# Side-chain changes in a minibinder for a PASTA domain-containing protein

The site on this PASTA domain-containing protein mixes nonpolar and charged side chains across a set of strands and their flanking loops. A binder must cover the nonpolar surface while compensating any polar group it takes out of water. The candidate is a 79-residue minibinder with three helices. All structures and binding outcomes here are computed predictions, not measurements.

Target sequence: MIARPLYALLATLALGACAHTSATPAPATVTETSAMSSSANHVPADPSKGGPRTAQEALERVLELIRTSTSIESFTADHVSRAMGQSVQHRSDGSGRFGASGVLTQNWNYGFGVNKTEIKGAWFEFLFLPNPPEVSPSMSDICQIDFEAFAAHLEKMGFSRQRNLVEDGRWMSDIFQRPGMRVELFPRGEADEPLARTTHQCVEWVQIR

Starting binder: MTITLEEAKKMLLKFLERLAEKPRSPPSRAFDLAVTFAKFEEFLYGEGIDVSEKELEKIKEEYKKEYERLVEEAERRRR

The predicted pose of the binder on its target:
Amino acid sequence: MIARPLYALLATLALGACAHTSATPAPATVTETSAMSSSANHVPADPSKGGPRTAQEALERVLELIRTSTSIESFTADHVSRAMGQSVQHRSDGSGRFGASGVLTQNWNYGFGVNKTEIKGAWFEFLFLPNPPEVSPSMSDICQIDFEAFAAHLEKMGFSRQRNLVEDGRWMSDIFQRPGMRVELFPRGEADEPLARTTHQCVEWVQIR
Amino acid sequence: MTITLEEAKKMLLKFLERLAEKPRSPPSRAFDLAVTFAKFEEFLYGEGIDVSEKELEKIKEEYKKEYERLVEEAERRRR
Repeated sequence: MIARPLYALLATLALGACAHTSATPAPATVTETSAMSSSANHVPADPSKGGPRTAQEALERVLELIRTSTSIESFTADHVSRAMGQSVQHRSDGSGRFGASGVLTQNWNYGFGVNKTEIKGAWFEFLFLPNPPEVSPSMSDICQIDFEAFAAHLEKMGFSRQRNLVEDGRWMSDIFQRPGMRVELFPRGEADEPLARTTHQCVEWVQIR
Repeated sequence: MTITLEEAKKMLLKFLERLAEKPRSPPSRAFDLAVTFAKFEEFLYGEGIDVSEKELEKIKEEYKKEYERLVEEAERRRR
């Protein structure tokens, strides 16, 4: 598991590769020219459940996905799509990467998926995405489960916790570990003002390996 | 909303221009860039823009160089 230390350091910086792939064997789609839709292993999301409609629902489903998994190998397209309540789609390049996205509010979307490379292995990501992407809106609408609340749920699951800092002392993330699984939780302050909100930390990004 | 890959790259560039104005140490700049590329990849996915792993790596390499140039320009203006 050599790739785990690289991700612990936000090694995505050093590797320059953000391509993500699943550890689960991808179905062969030789008969399809544009999509890997021929896979019998894809399970559609339960239509009555639907994708998460709020950030709280989204993060609760990520926490449940973590709780019901023993390792990154548990993050199959089937398992992820059922836990998130949303169909996932594979990339057309045959890599085995898959994911989905959705709308939460006027200024916030979400994205999630399983990525992998030969060097890094597989990892799962969930993140909130501003809409439009070039702005930096307040996170107040998506901070119902804030950073410390998410962290507390992980600790109750038996994860140890370690703060991960940039060399200059800036906080990057917290790393949560238990046998077979590593979760990296990335903070973002709720807003640029006032001070009470700039110091209130929300969840921006979750990485699991 | 349907945008092209080239339009998405222009949005990425606008974001990198803003990011380069922040006075950060080299490790913090490297972290900020990695976060930006992770968000960019998920944005492409949400827009239905299908980019191979190889093509995405080329884009990241190109825009890393551009970001470094922007940082140098921003630092020159602050001196």

Each variant adds one binder mutation to the reference, the best design so far, which is initially the starting binder.

## K60R

K60R, in helix 3, is predicted to leave binding about the same. Neither lysine nor arginine keeps a steady contact with the target, and although the pose shifts, the reference stands.

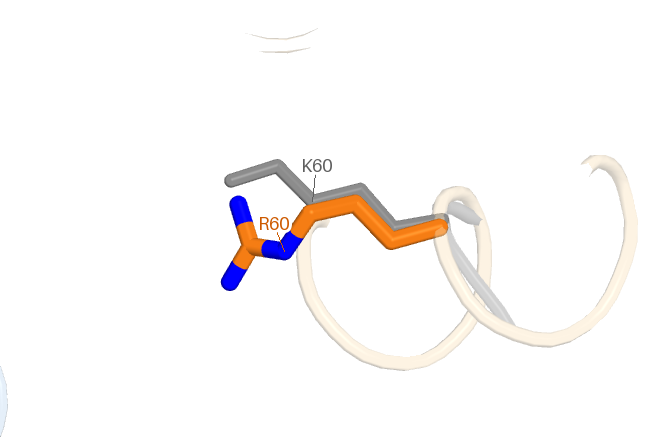
K60R with the old binder laid onto the new pose, the old side chain gray and the new one orange; target residues, otherwise blue, are too distant to draw. Each close-up shows one of several predicted models, with close polar atoms joined by dashes; a bond that most other predictions lack is treated as absent in the text.

## F43L

Introducing F43L into helix 2 is predicted to diminish binding greatly. F43 rests against target P133, whereas the leucine variant cannot be placed with confidence. Aromatic rings stack well on proline, which may be what leucine fails to replace. F43 stays.

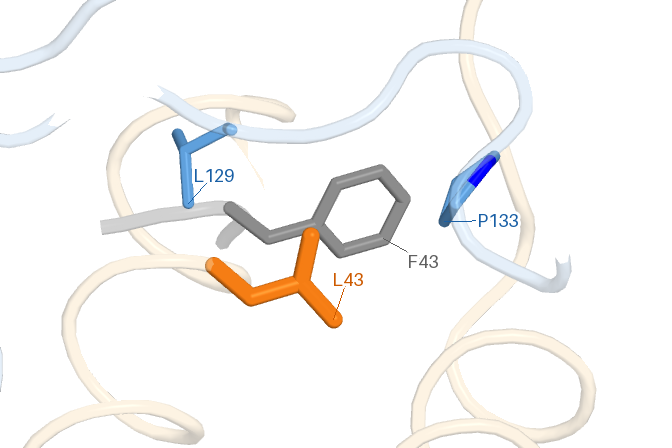
F43L with target L129 and P133.

## E53L

E53L, in helix 3, is predicted to boost binding greatly, and this variant becomes the reference. Leucine keeps the backbone hydrogen bond to target D93 and adds packing against target R97. As the pose shifts, binder K39 reaches target L127, and binder E41 hydrogen-bonds to target N115, though it also nears the like-charged target E125. Removing a negative charge near D93 plausibly contributes to the gain.

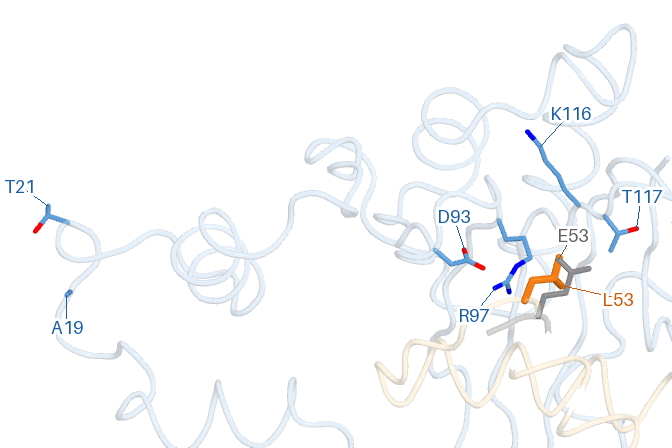
E53L with target residues including D93, R97, K116 and T117.

## V51D

V51D, in the loop before helix 3, is predicted to diminish binding sharply. The valine backbone hydrogen-bonds to target R97; with aspartate, the binder sits differently and this position has no lasting contact. Aspartate may disfavor the loop shape that presents that backbone, and valine is kept.

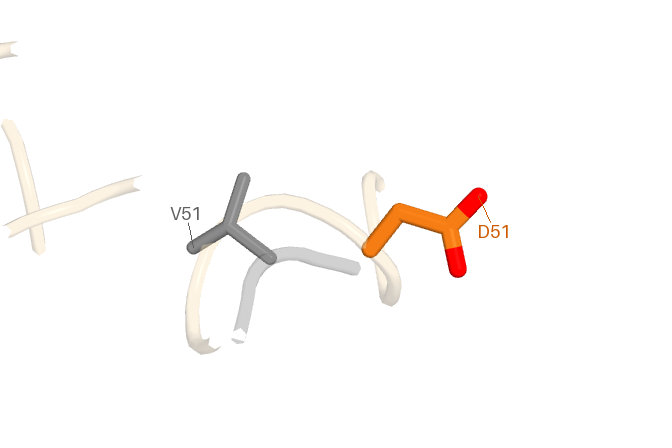
V51D with the old binder laid onto the new pose and no target residue near enough to draw.

## S52T

In the same loop, S52T is predicted to diminish binding severely, so it is dropped. Serine lies against target D93, while the threonine variant yields no reliable pose. Even one added methyl group, branching near the backbone, may disturb the loop.

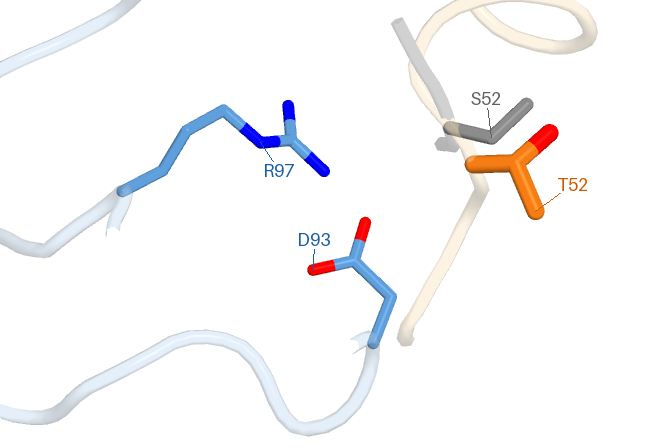
S52T with target D93 and R97.

## S25H

S25H, in the loop before helix 2, is predicted to diminish binding greatly. Serine only grazes target D168, yet histidine leaves the binder's placement uncertain. So light a contact does not explain the loss, although the ring may lack room. S25 remains.

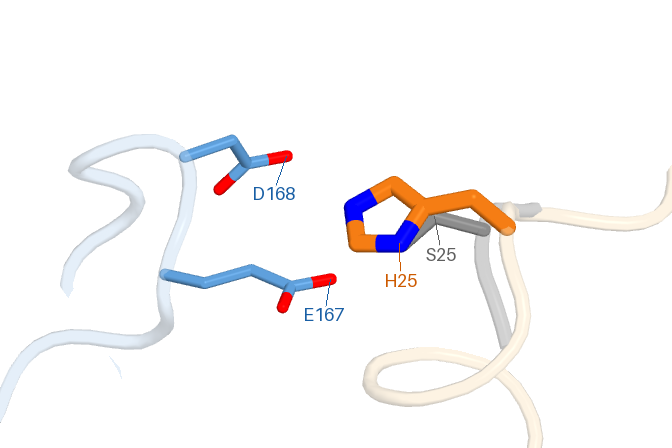
S25H laid onto the reference pose, with target E167 and D168.

## S52P

Placing proline in the loop with S52P is predicted to diminish binding steeply. The pose shifts, and serine's packing against target D93 gives way to glancing contact with target D93 and R97. Proline's restricted backbone probably suits this loop poorly, and the reference is unchanged.

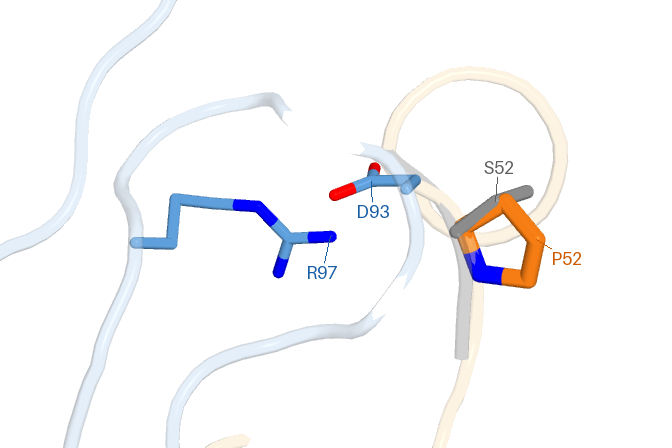
S52P with target D93 and R97.

## G48K

G48K, in the loop after helix 2, is predicted to diminish binding greatly and is set aside. Glycine brushes target Q89, while lysine finds no steady partner in the shifted pose. The loop may need backbone angles that glycine adopts most easily.

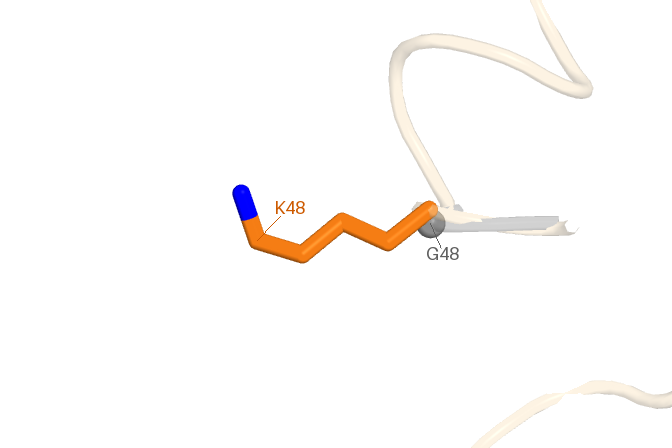
G48K with the old binder laid onto the new pose and no target residue in drawing range.

## Y45G

Y45G, in helix 2, makes little difference to predicted binding. Tyrosine packs against target R91, F98, G99 and A100, and hydrogen-bonds to R91 and the F98 backbone. Glycine keeps none of this, so the contacts do not explain the tie. Because the binder adopts a different pose, tyrosine may still matter in the reference, which retains it.

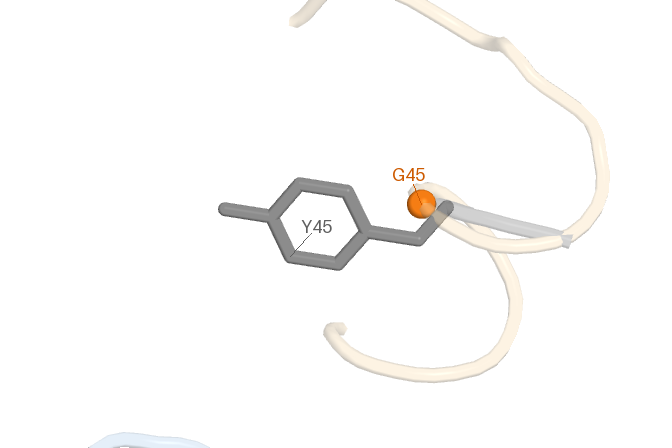
Y45G with the old binder laid onto the new pose and no target residue close enough to show.

## S52N

The loop mutation S52N is predicted to diminish binding, and serine stays. Both residues pack against target D93, so contacts alone do not separate them. Taken with threonine and proline, asparagine suggests that serine's small size and backbone freedom suit this position.

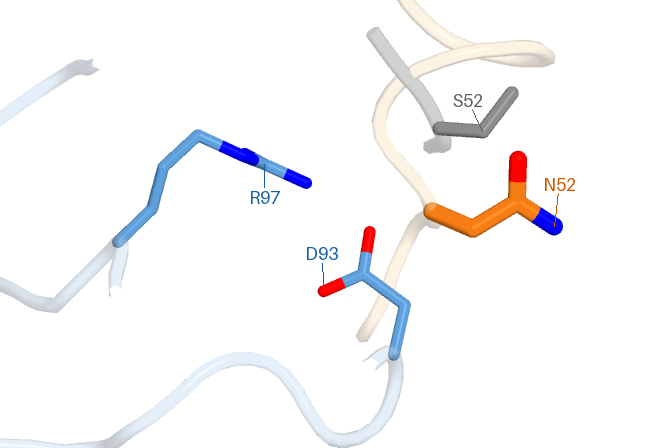
S52N with target D93 and R97.

## E42D

Shortening a helix 2 side chain with E42D is predicted to diminish binding drastically. Glutamate lies across target G111, F112, L127 and L129 and hydrogen-bonds to the F112 backbone, close to the like charge of target E125. The aspartate variant has no dependable pose and is discarded. It probably keeps the cost of the charge while losing reach.

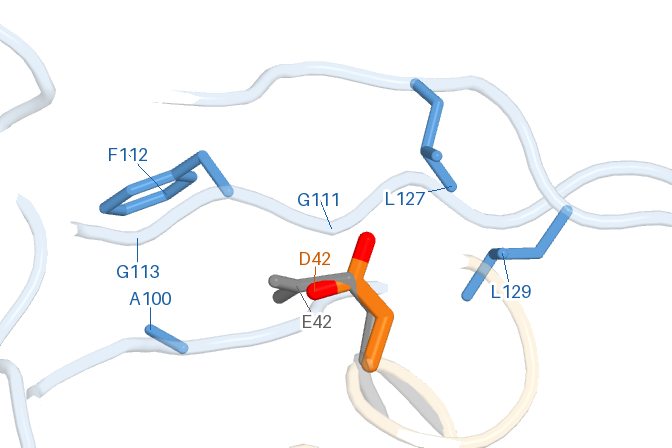
E42D laid onto the reference pose, with target residues including G111, F112, L127 and L129.

## E42L

At the same position, E42L is predicted to boost binding and is carried forward. In a shifted pose, leucine still covers target G111, F112, L127 and L129, but has neither the hydrogen bond nor the repulsion from target E125. Together with E42D, this suggests that the largely nonpolar patch favors hydrocarbon bulk over a carboxylate.

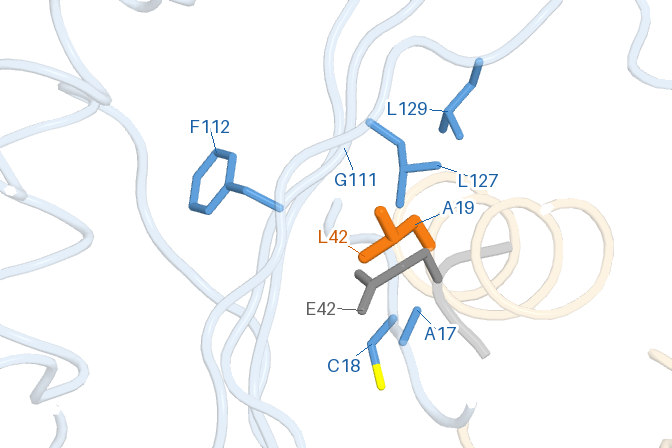
E42L with target residues including G111, F112, L127 and L129.

## M11I

With M11I in helix 1, predicted binding holds steady, so methionine remains. Both side chains pack against target P133, which appears to accept either nonpolar shape from this direction.

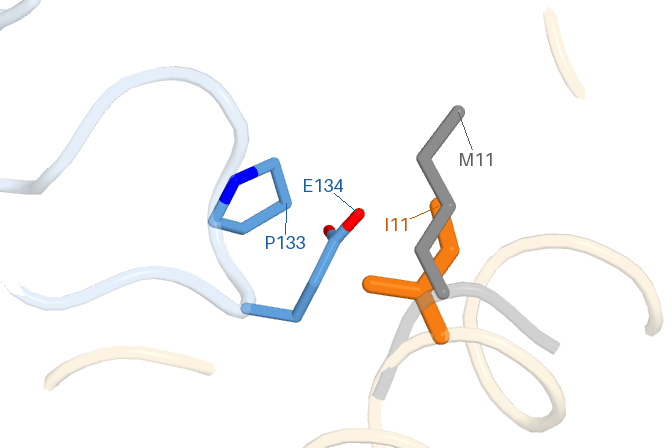
M11I with target P133 and E134.

## F15V

F15V, also in helix 1, is predicted to boost binding and joins the reference. Phenylalanine and valine both lie against target E134, leaving the gain unexplained by contacts. The smaller side chain may let the helix settle more comfortably beside this target loop.

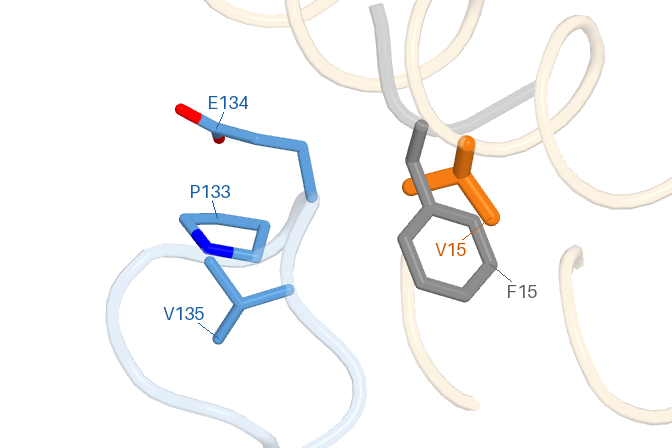
F15V with target P133, E134 and V135.

## F31L

F31L, in helix 2, leaves predicted binding roughly level and is not adopted. Leucine keeps the ring's contacts with target M172 and F186 but loses target V166 and R170. Binder A34, V35 and G46 gain contacts with target W205, E204 and S101, respectively, while binder S25 and K39 stop packing against target D168 and E204. These changes may cancel.

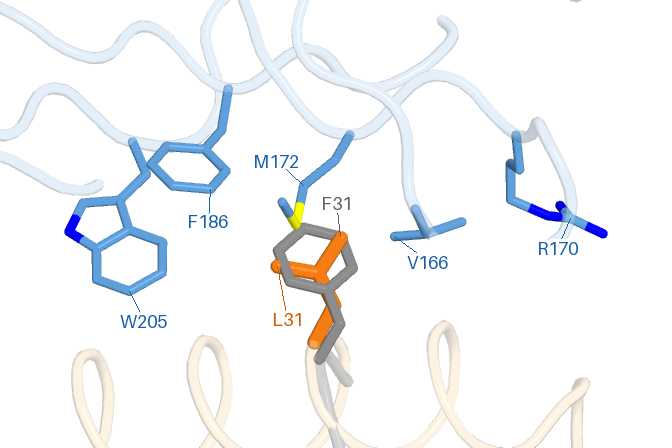
F31L with target V166, R170, M172, F186 and W205.

## L53R

Little change in binding is predicted for L53R in helix 3, so leucine stays. Arginine keeps the backbone hydrogen bond to target D93 and adds hydrogen bonds to target N115 and the K116 backbone, but packing against target R97 gives way to a like-charge approach. That leucine and arginine fare alike fits the idea that losing glutamate's negative charge matters here.

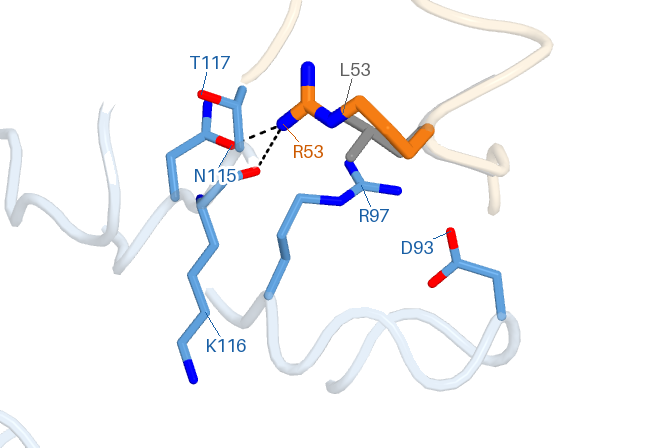
L53R with target D93, R97, N115, K116 and T117.

## V35K

V35K, in helix 2, is predicted to be about neutral for binding, and valine is retained. Lysine preserves the packing against target W205 and adds packing and a salt bridge with target E204. Its charge also lies near target R170, which may offset the benefit.

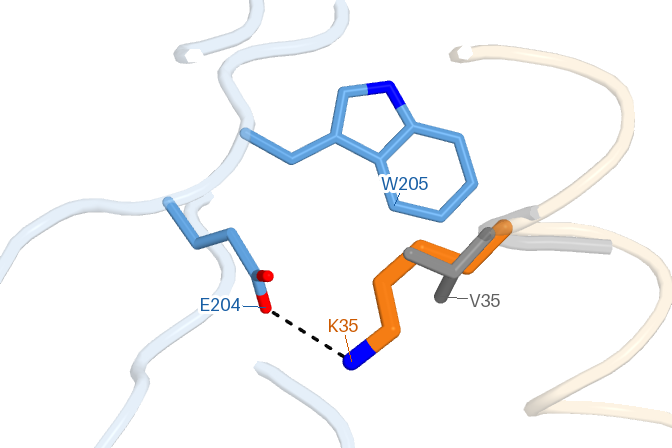
V35K with target E204 and W205.

## R24L

Predicted binding hardly moves with R24L, in the loop before helix 2. Arginine sits near the like-charged target R170, which leucine only skims. Water may already screen that repulsion, leaving little to gain, and R24 stays.

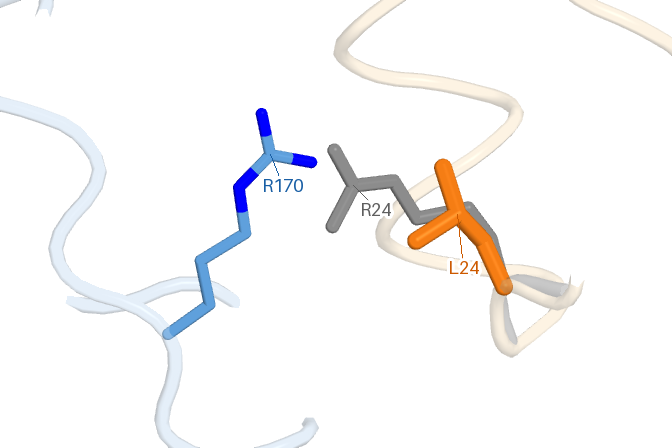
R24L with target R170.

## E53L, E42L and F15V together

The best design overall carries E53L, E42L and F15V. Together they are predicted to boost binding greatly over the start, and the interface is modelled with confidence.

Final binder: MTITLEEAKKMLLKVLERLAEKPRSPPSRAFDLAVTFAKFELFLYGEGIDVSLKELEKIKEEYKKEYERLVEEAERRRR

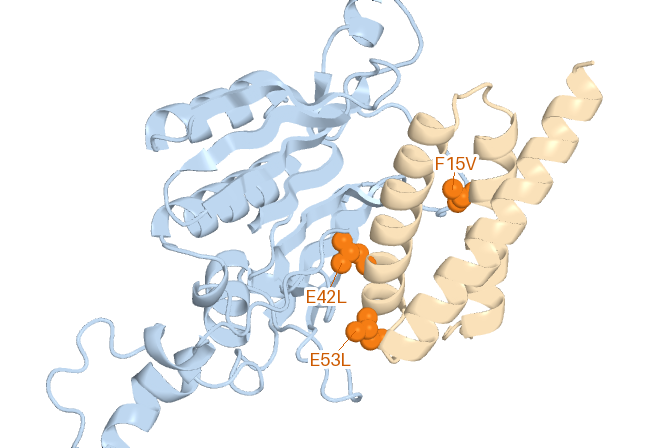
The final complex, with the target pale blue, the binder pale orange and the side chains changed by F15V, E42L and E53L as orange spheres.

## What the target wants from a binder

The predictions favor a helix 2 that lays nonpolar side chains across the target's strands. Leucine suits binder position 42, against target F112, L127 and L129. Position 31 accepts phenylalanine or leucine against target M172 and F186, and position 35 accepts valine or lysine against target W205. Position 43 prefers phenylalanine to leucine beside target P133. In helix 1, methionine or isoleucine serves at 11, and valine is favored over phenylalanine at 15.

Around this core, binder D32, K39, E41 and D50 form modelled salt bridges with target R170, E204, R97 and R91, respectively, though no variant tests them. The backbone of binder residues 49, 51 and 53 hydrogen-bonds to target R91, R97 and D93. This stretch appears sensitive to shape, favoring glycine at 48, valine at 51, serine at 52, and leucine or arginine at 53.

The predictions argue against acidic side chains at binder positions 42, 51 and 53, and against bulkier replacements for the small loop residues at 25, 48 and 52, even where their contacts look minor.